Side-chain substitutions in a nanobody against a nucleotidyltransferase domain protein

The target is a polymerase beta nucleotidyltransferase domain-containing protein from Bacteroidota. The site addressed by the nanobody combines a partly hydrophobic helix, a neighbouring strand and several acidic side chains.

Target sequence: MNKNLNVGLSSCDLESIVKIIKQCSKVNEVILFGSRAKGTFSNGSDIDIALKGENILLNDVLDLSIELEGLNLPYKFDLIIFNRIKEKALIEHISRVGISL

Starting nanobody sequence: EVQLVESGGGLVQPGGSLRLSCAASGFTFSDYYMSWVRQAPGKGLEWVAVIEDDGISKQYVDSVKGRFTISRDNAKKSLYLQMNSLRAEDTAVYYCARVGGPTERGAYIFRFVRGQGTLVTVSS

In silico complex, binder last:
Amino acid sequence: MNKNLNVGLSSCDLESIVKIIKQCSKVNEVILFGSRAKGTFSNGSDIDIALKGENILLNDVLDLSIELEGLNLPYKFDLIIFNRIKEKALIEHISRVGISL
Amino acid sequence: EVQLVESGGGLVQPGGSLRLSCAASGFTFSDYYMSWVRQAPGKGLEWVAVIEDDGISKQYVDSVKGRFTISRDNAKKSLYLQMNSLRAEDTAVYYCARVGGPTERGAYIFRFVRGQGTLVTVSS
């Protein structure tokens, strides 16, 4: 319990999200980005997560999306594969404001 | 505003065939990867097939390879699943799902959105 994050999510919810994602052995790092990482979120803001790892395939992300839906949280998840990002501005945003979970 | 409407489900005998259809509206269909996802009675959701925006790149779960074919018609904003050699274990509610696309902000952003589903029952 060494992370005291104010991202608009309960510790319980955050732990559940990270636990699901880290079950995928291809994922090395889970990075929260977007409004929750910047501190500009509202109650209904999406949960934007970048997945860092090797050989993450579309079916891996689909499996994760389905499991996250199973948490029945009142949030929408946006998942991206960090290693496949081509837009430099997005890479810089995640590097600057992203929170490793 | 995003709407995904599945049809074509029904009762079929083992070894039979069905063709599922999904009509999409409220978004630029041709920009998105699409998927069929199913939920068997008492089970969680399982993805079945995914197809990229170009209609060429496809992936299937091992249990349906060689039996199911995903396809799309971008002009008609429609997604299809041809299911052949059906087995009892294929019994499930099948959902059309929009999963994400490579064009949004120059990255592959995955957001799961599904319709209400169509029931497929494989029973003798």

Residues are numbered sequentially along each chain, without an antibody numbering scheme. All structures and binding changes are computed rather than measured, and reflect how a prediction model rates each variant's interface.

In the starting design, binder framework residues V37 and W47 lie against the target helix bearing L62 and I66, while the CDR3 loop meets both that helix and the target strand around L79. Each variant is compared with the template, the best design up to that point.

The first variant carries I109V, which shortens a CDR3 side chain resting on target D78 and I80. It scores about level with the template and is not adopted. Valine reaches both residues, so the extra carbon of isoleucine seems to add little.

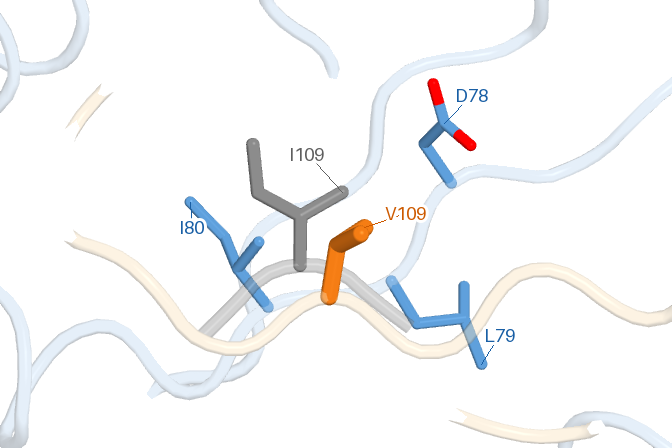
I109V beside target D78, L79 and I80, with the old side chain in gray, the new one in orange and target residues in blue. Dashes in these pictures mark polar contacts in a single prediction; the text counts only contacts that most of the models share.

Y33D+R105S+I109V also alters CDR1 residue Y33, which lies against target L58, and CDR3 residue R105, which meets target E87. The combination is predicted to be tolerated, and the template stays. Binder D33 and S105 only graze those partners, suggesting that neither original contact is essential here.

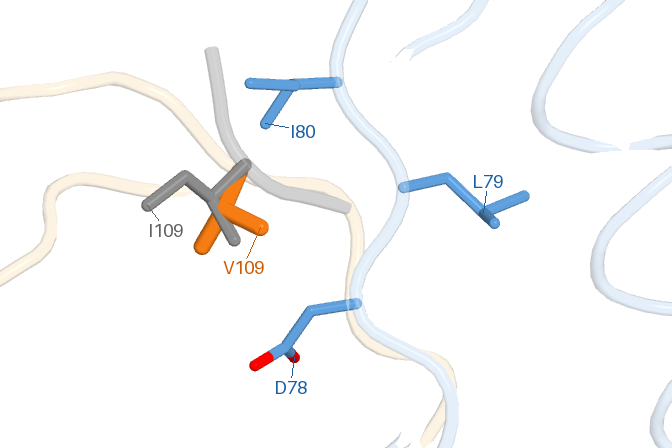
The I109V substitution of this variant, with target D78, L79 and I80.

G106R+F110I+R111Y lies wholly in CDR3. Binder G106 skims target K86 and E87, while F110 sits against target L58 and V61 and shares a backbone hydrogen bond with target L79. Binder R111 forms salt bridges with target D46 and D78. The variant is expected to be a weaker binder. It cannot be placed reliably on the target, so the loss of the ring at 110 or the charge at 111 is only a possible cause.

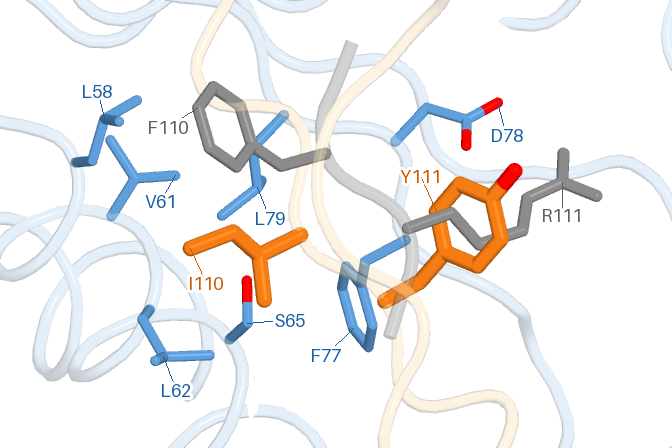
F110I and R111Y superimposed on the template's pose, near target L58, V61, D78 and L79.

In V99I+G106P+F110Y, two of the same positions change along with CDR3 residue V99, a neighbour of target L62. The set is predicted to be harmful, and its binding geometry is uncertain. Proline may restrict the loop, or the tyrosine hydroxyl may suit its nonpolar surroundings poorly.

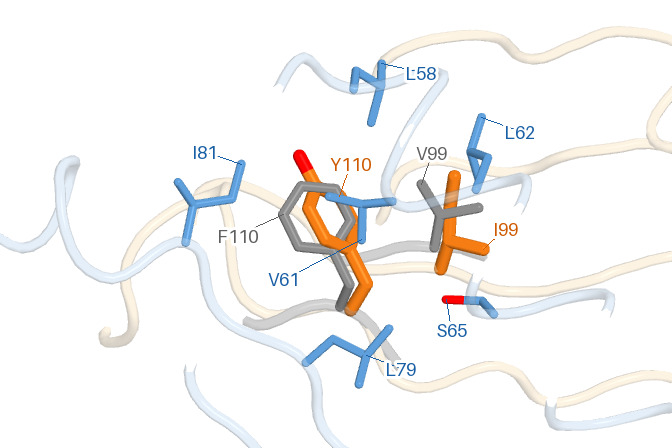
F110Y and V99I with target L58, V61, L62 and L79.

I109E+F110L+R111L replaces the CDR3 stretch that follows the target strand through D78, L79 and I80. It scores below the template, with no dependable model of the complex. Adding a negative charge and removing a positive one near target D78 is plausibly unfavorable, although the F110 ring is lost too.

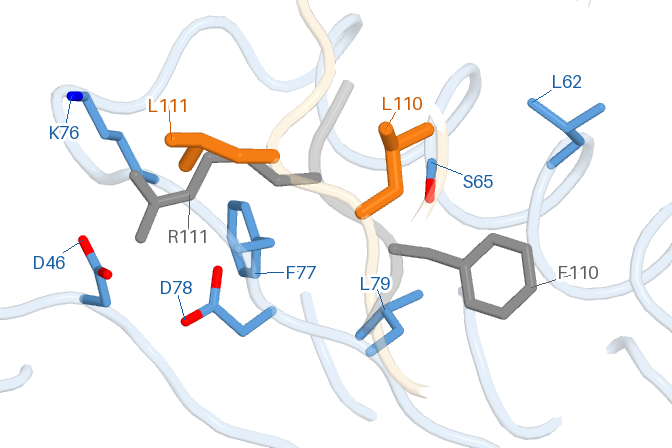
F110L and R111L with target D46, L62, D78 and L79.

A107V+I109V+F112L joins the valine at 109 to two other CDR3 substitutions. Binder A107 scarcely reaches target L90, and F112 leans on target I66 and E69. This variant is predicted to be advantageous and becomes the template. V107 now rests against target L90, while L112 keeps the helix contacts. Since I109V alone makes little difference, the gain probably comes from a better hydrophobic fit at 107, 112 or both.

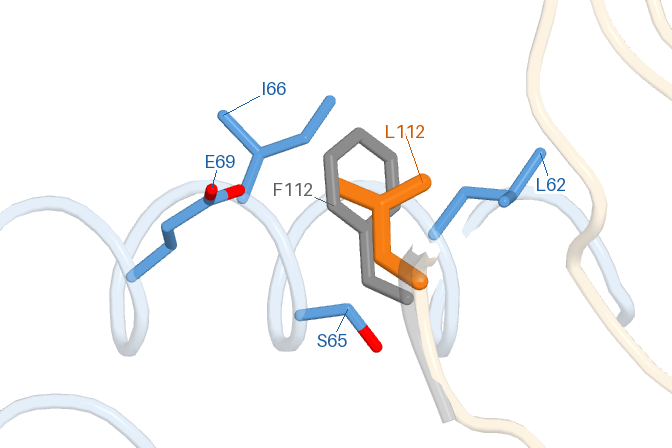
F112L against target L62, S65, I66 and E69.

Y33M+E52D+V109W changes binder Y33, on target L58; CDR2 residue E52, which brushes the same leucine; and V109, on target D78 and I80. It is expected to be a much weaker binder. No reliable pose emerges to explain this, though tryptophan may be too bulky for a place that accepts valine and isoleucine.

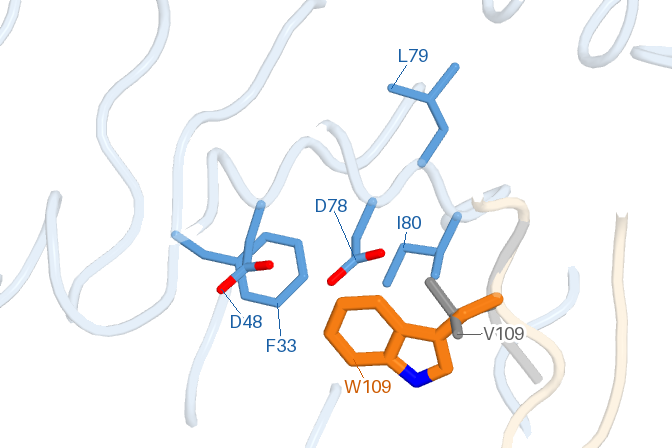
V109W among target F33, D48, D78 and I80.

R111A removes the binder arginine that pairs with target D46 and D78 and lies along target K76. The substitution is predicted to be damaging. A111 makes a backbone hydrogen bond with target F77, but this apparently cannot make up for the lost salt bridges.

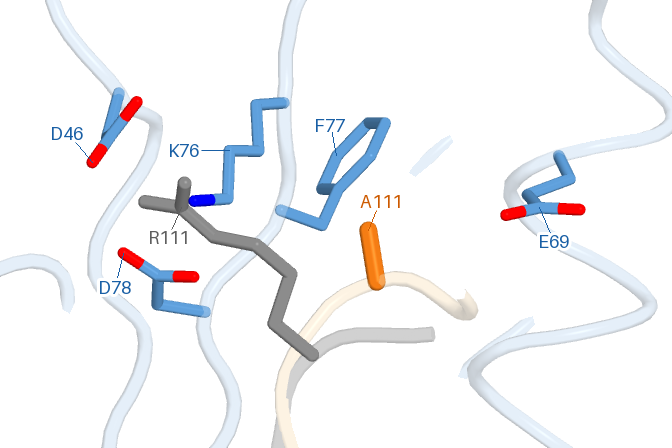
R111A with target D46, K76, F77 and D78.

V50M+V107L+V109R enlarges three binder valines: V50 in CDR2, against target L58 and L62; V107, against target L90; and V109, against target D78 and I80. The result scores below the template. M50 adds contact with target N59 and R109 forms salt bridges with target D48 and D78, but L107 has no consistent partner. New charge pairs may count for less than the fit of compact side chains.

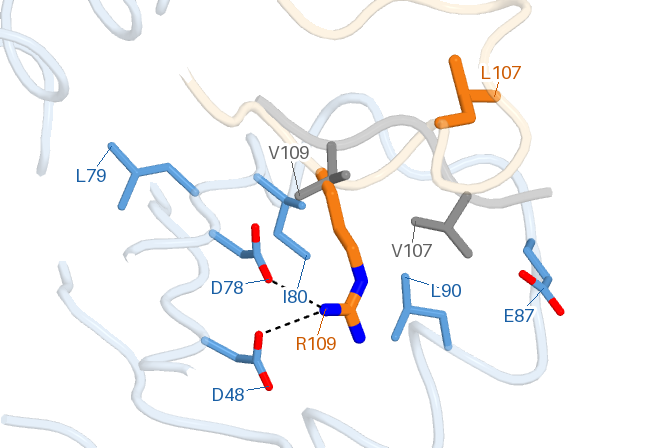
V109R and V107L with target D48, D78, I80 and L90.

V50W changes only the CDR2 valine over target L58 and L62. It is predicted to be harmful. Tryptophan retains those contacts and hydrogen bonds to target N59, and binder V107 gains target I85, so the contacts do not explain the decline. Crowding by the large ring is one possibility.

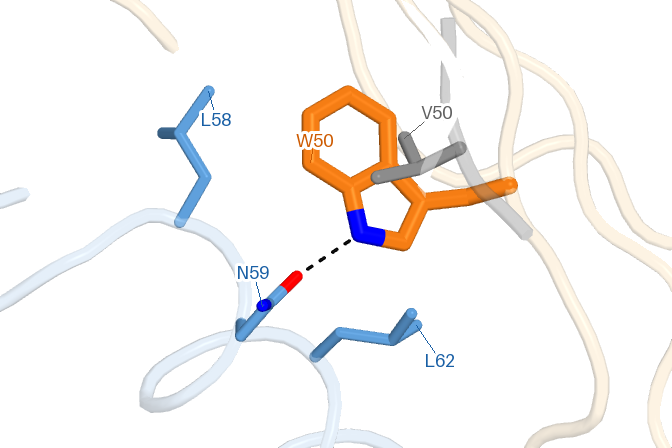
V50W beside target L58, N59 and L62.

E52Y+R105K+V109H alters binder E52 and R105, which in this template only skim target L58 and E87 respectively, and the valine on target D78 and I80. A weaker binder is expected. Y52 and K105 sit closer to their partners, and binder Y108 meets target R84. H109 hydrogen bonds to target D78 but leaves I80, and that lost hydrophobic contact may outweigh the additions.

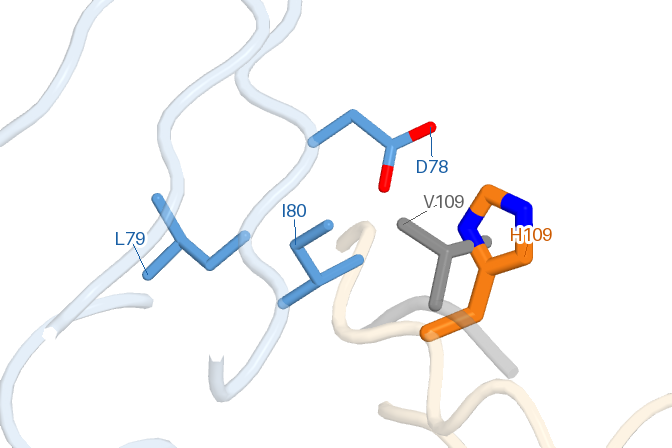
V109H with target D78, L79 and I80.

R111H puts histidine in place of the arginine bridging target D46 and D78. This variant scores below the template. H111 still touches target K76, but the salt bridges disappear, as does the contact of binder L45 with target I66. Histidine is shorter and mostly uncharged, so this result, like the alanine one, suggests a need for a long, positive side chain.

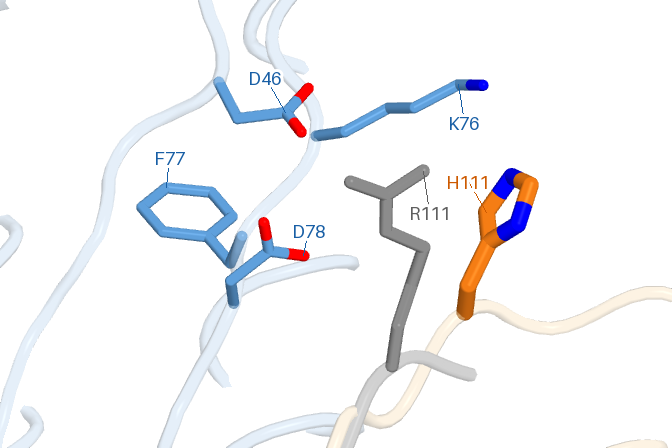
R111H near target D46, K76, F77 and D78.

S57T+Q59D+Y108R involves three peripheral binder positions. In CDR2, S57 has no regular partner and Q59 grazes target L58 and N59, while CDR3 residue Y108 just reaches target I80. The variant is expected to be a much stronger binder and becomes the template. T57 remains out of contact, D59 brushes target N59, R108 skims target L79 and I80, and binder V107 gains target I85. These small shifts do not account for so large an effect, though arginine may complement the acidic site from a distance.

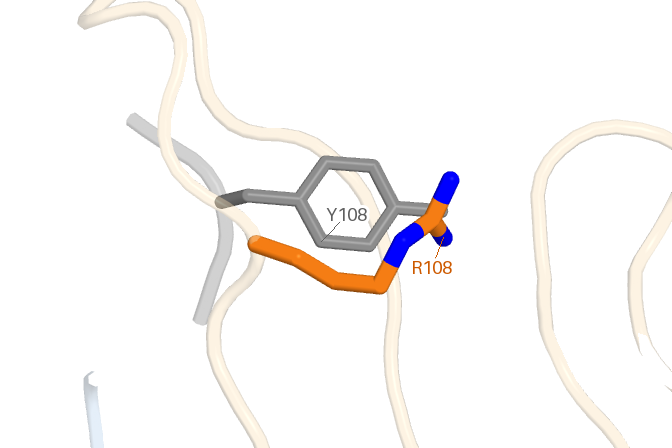
Y108R, with no target residue near enough to be drawn.

R105I+V109A+F110L returns to CDR3. Binder R105 now lies against target E87 and L90, V109 against target D78 and I80, and F110 against target L58, V61 and L79. The combination is predicted to be severely damaging. All three new residues make only glancing contact, the backbone hydrogen bond to target L79 is gone, and binder V107 loses target I80. The smaller side chains probably fail, as a group, to hold the loop along the strand.

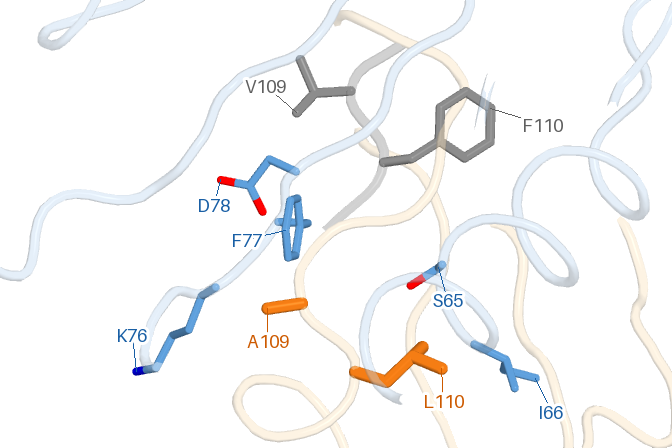
F110L and V109A near target S65, F77 and D78, with the template superimposed on the variant's pose.

D59Q restores glutamine where the binder's aspartate lightly touches target N59. It is predicted to be harmless but no better, so D59 stays. Q59 has no lasting contact, and binder R111 comes near the like charge of target K76. The earlier large gain therefore seems to rest on S57T, Y108R or both.

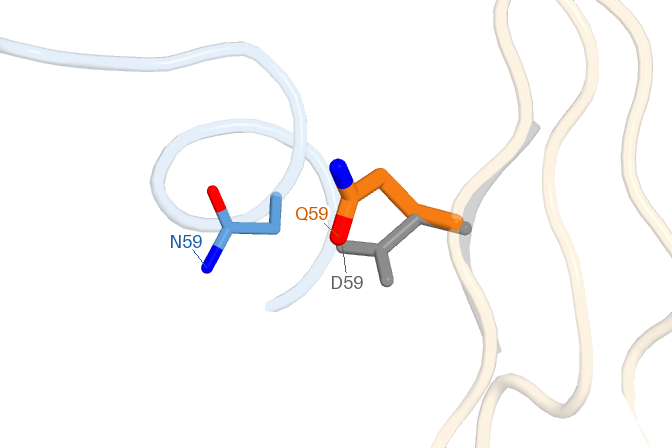
D59Q next to target N59.

E52R reverses the charge of a CDR2 residue at the fringe of target L58. The substitution is predicted to be helpful and is kept. R52 makes the same faint contact, so packing offers no explanation. Exchanging a negative charge for a positive one may improve long-range attraction to the acidic site.

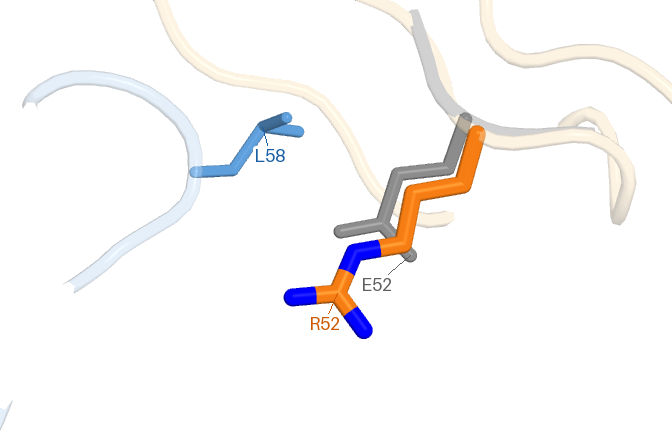
E52R next to target L58.

The best design overall carries E52R+S57T+Q59D+A107V+Y108R+I109V+F112L. Its interface is confidently modelled, and it is expected to be a much stronger binder than the start.

Final nanobody sequence: EVQLVESGGGLVQPGGSLRLSCAASGFTFSDYYMSWVRQAPGKGLEWVAVIRDDGITKDYVDSVKGRFTISRDNAKKSLYLQMNSLRAEDTAVYYCARVGGPTERGVRVFRLVRGQGTLVTVSS

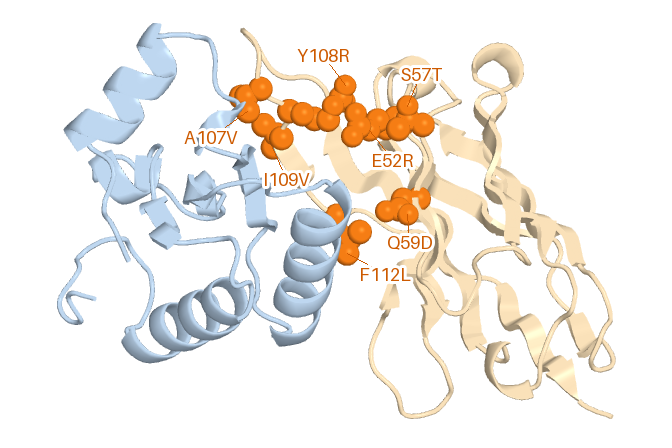
The final complex, with the target in pale blue, the binder in pale orange and side chains that differ from the start as orange spheres.

Against this target, the predictions favor a CDR3 held along the strand. Binder F110 supplies a nonpolar ring for target L58 and V61 and a backbone hydrogen bond to target L79, while R111 supplies a long positive side chain for target D46 and D78. Modest aliphatic residues suit the flanking binder positions: valine at 107 and valine or isoleucine at 109 near target I80, and leucine at 112 on target I66. Binder Y33, V37, W47, V50 and V99 cover the helix, and binder R105 and R114 pair with target E87 and E69. At the rim, the predictions favor arginine at binder position 52, and R108 together with T57.

They disfavor removing the charge at binder position 111 or placing tryptophan at 50. Every variant that replaces F110, or puts an aromatic, charged or very small residue at 109, is also predicted to bind more weakly, although those substitutions appear only in combination with others.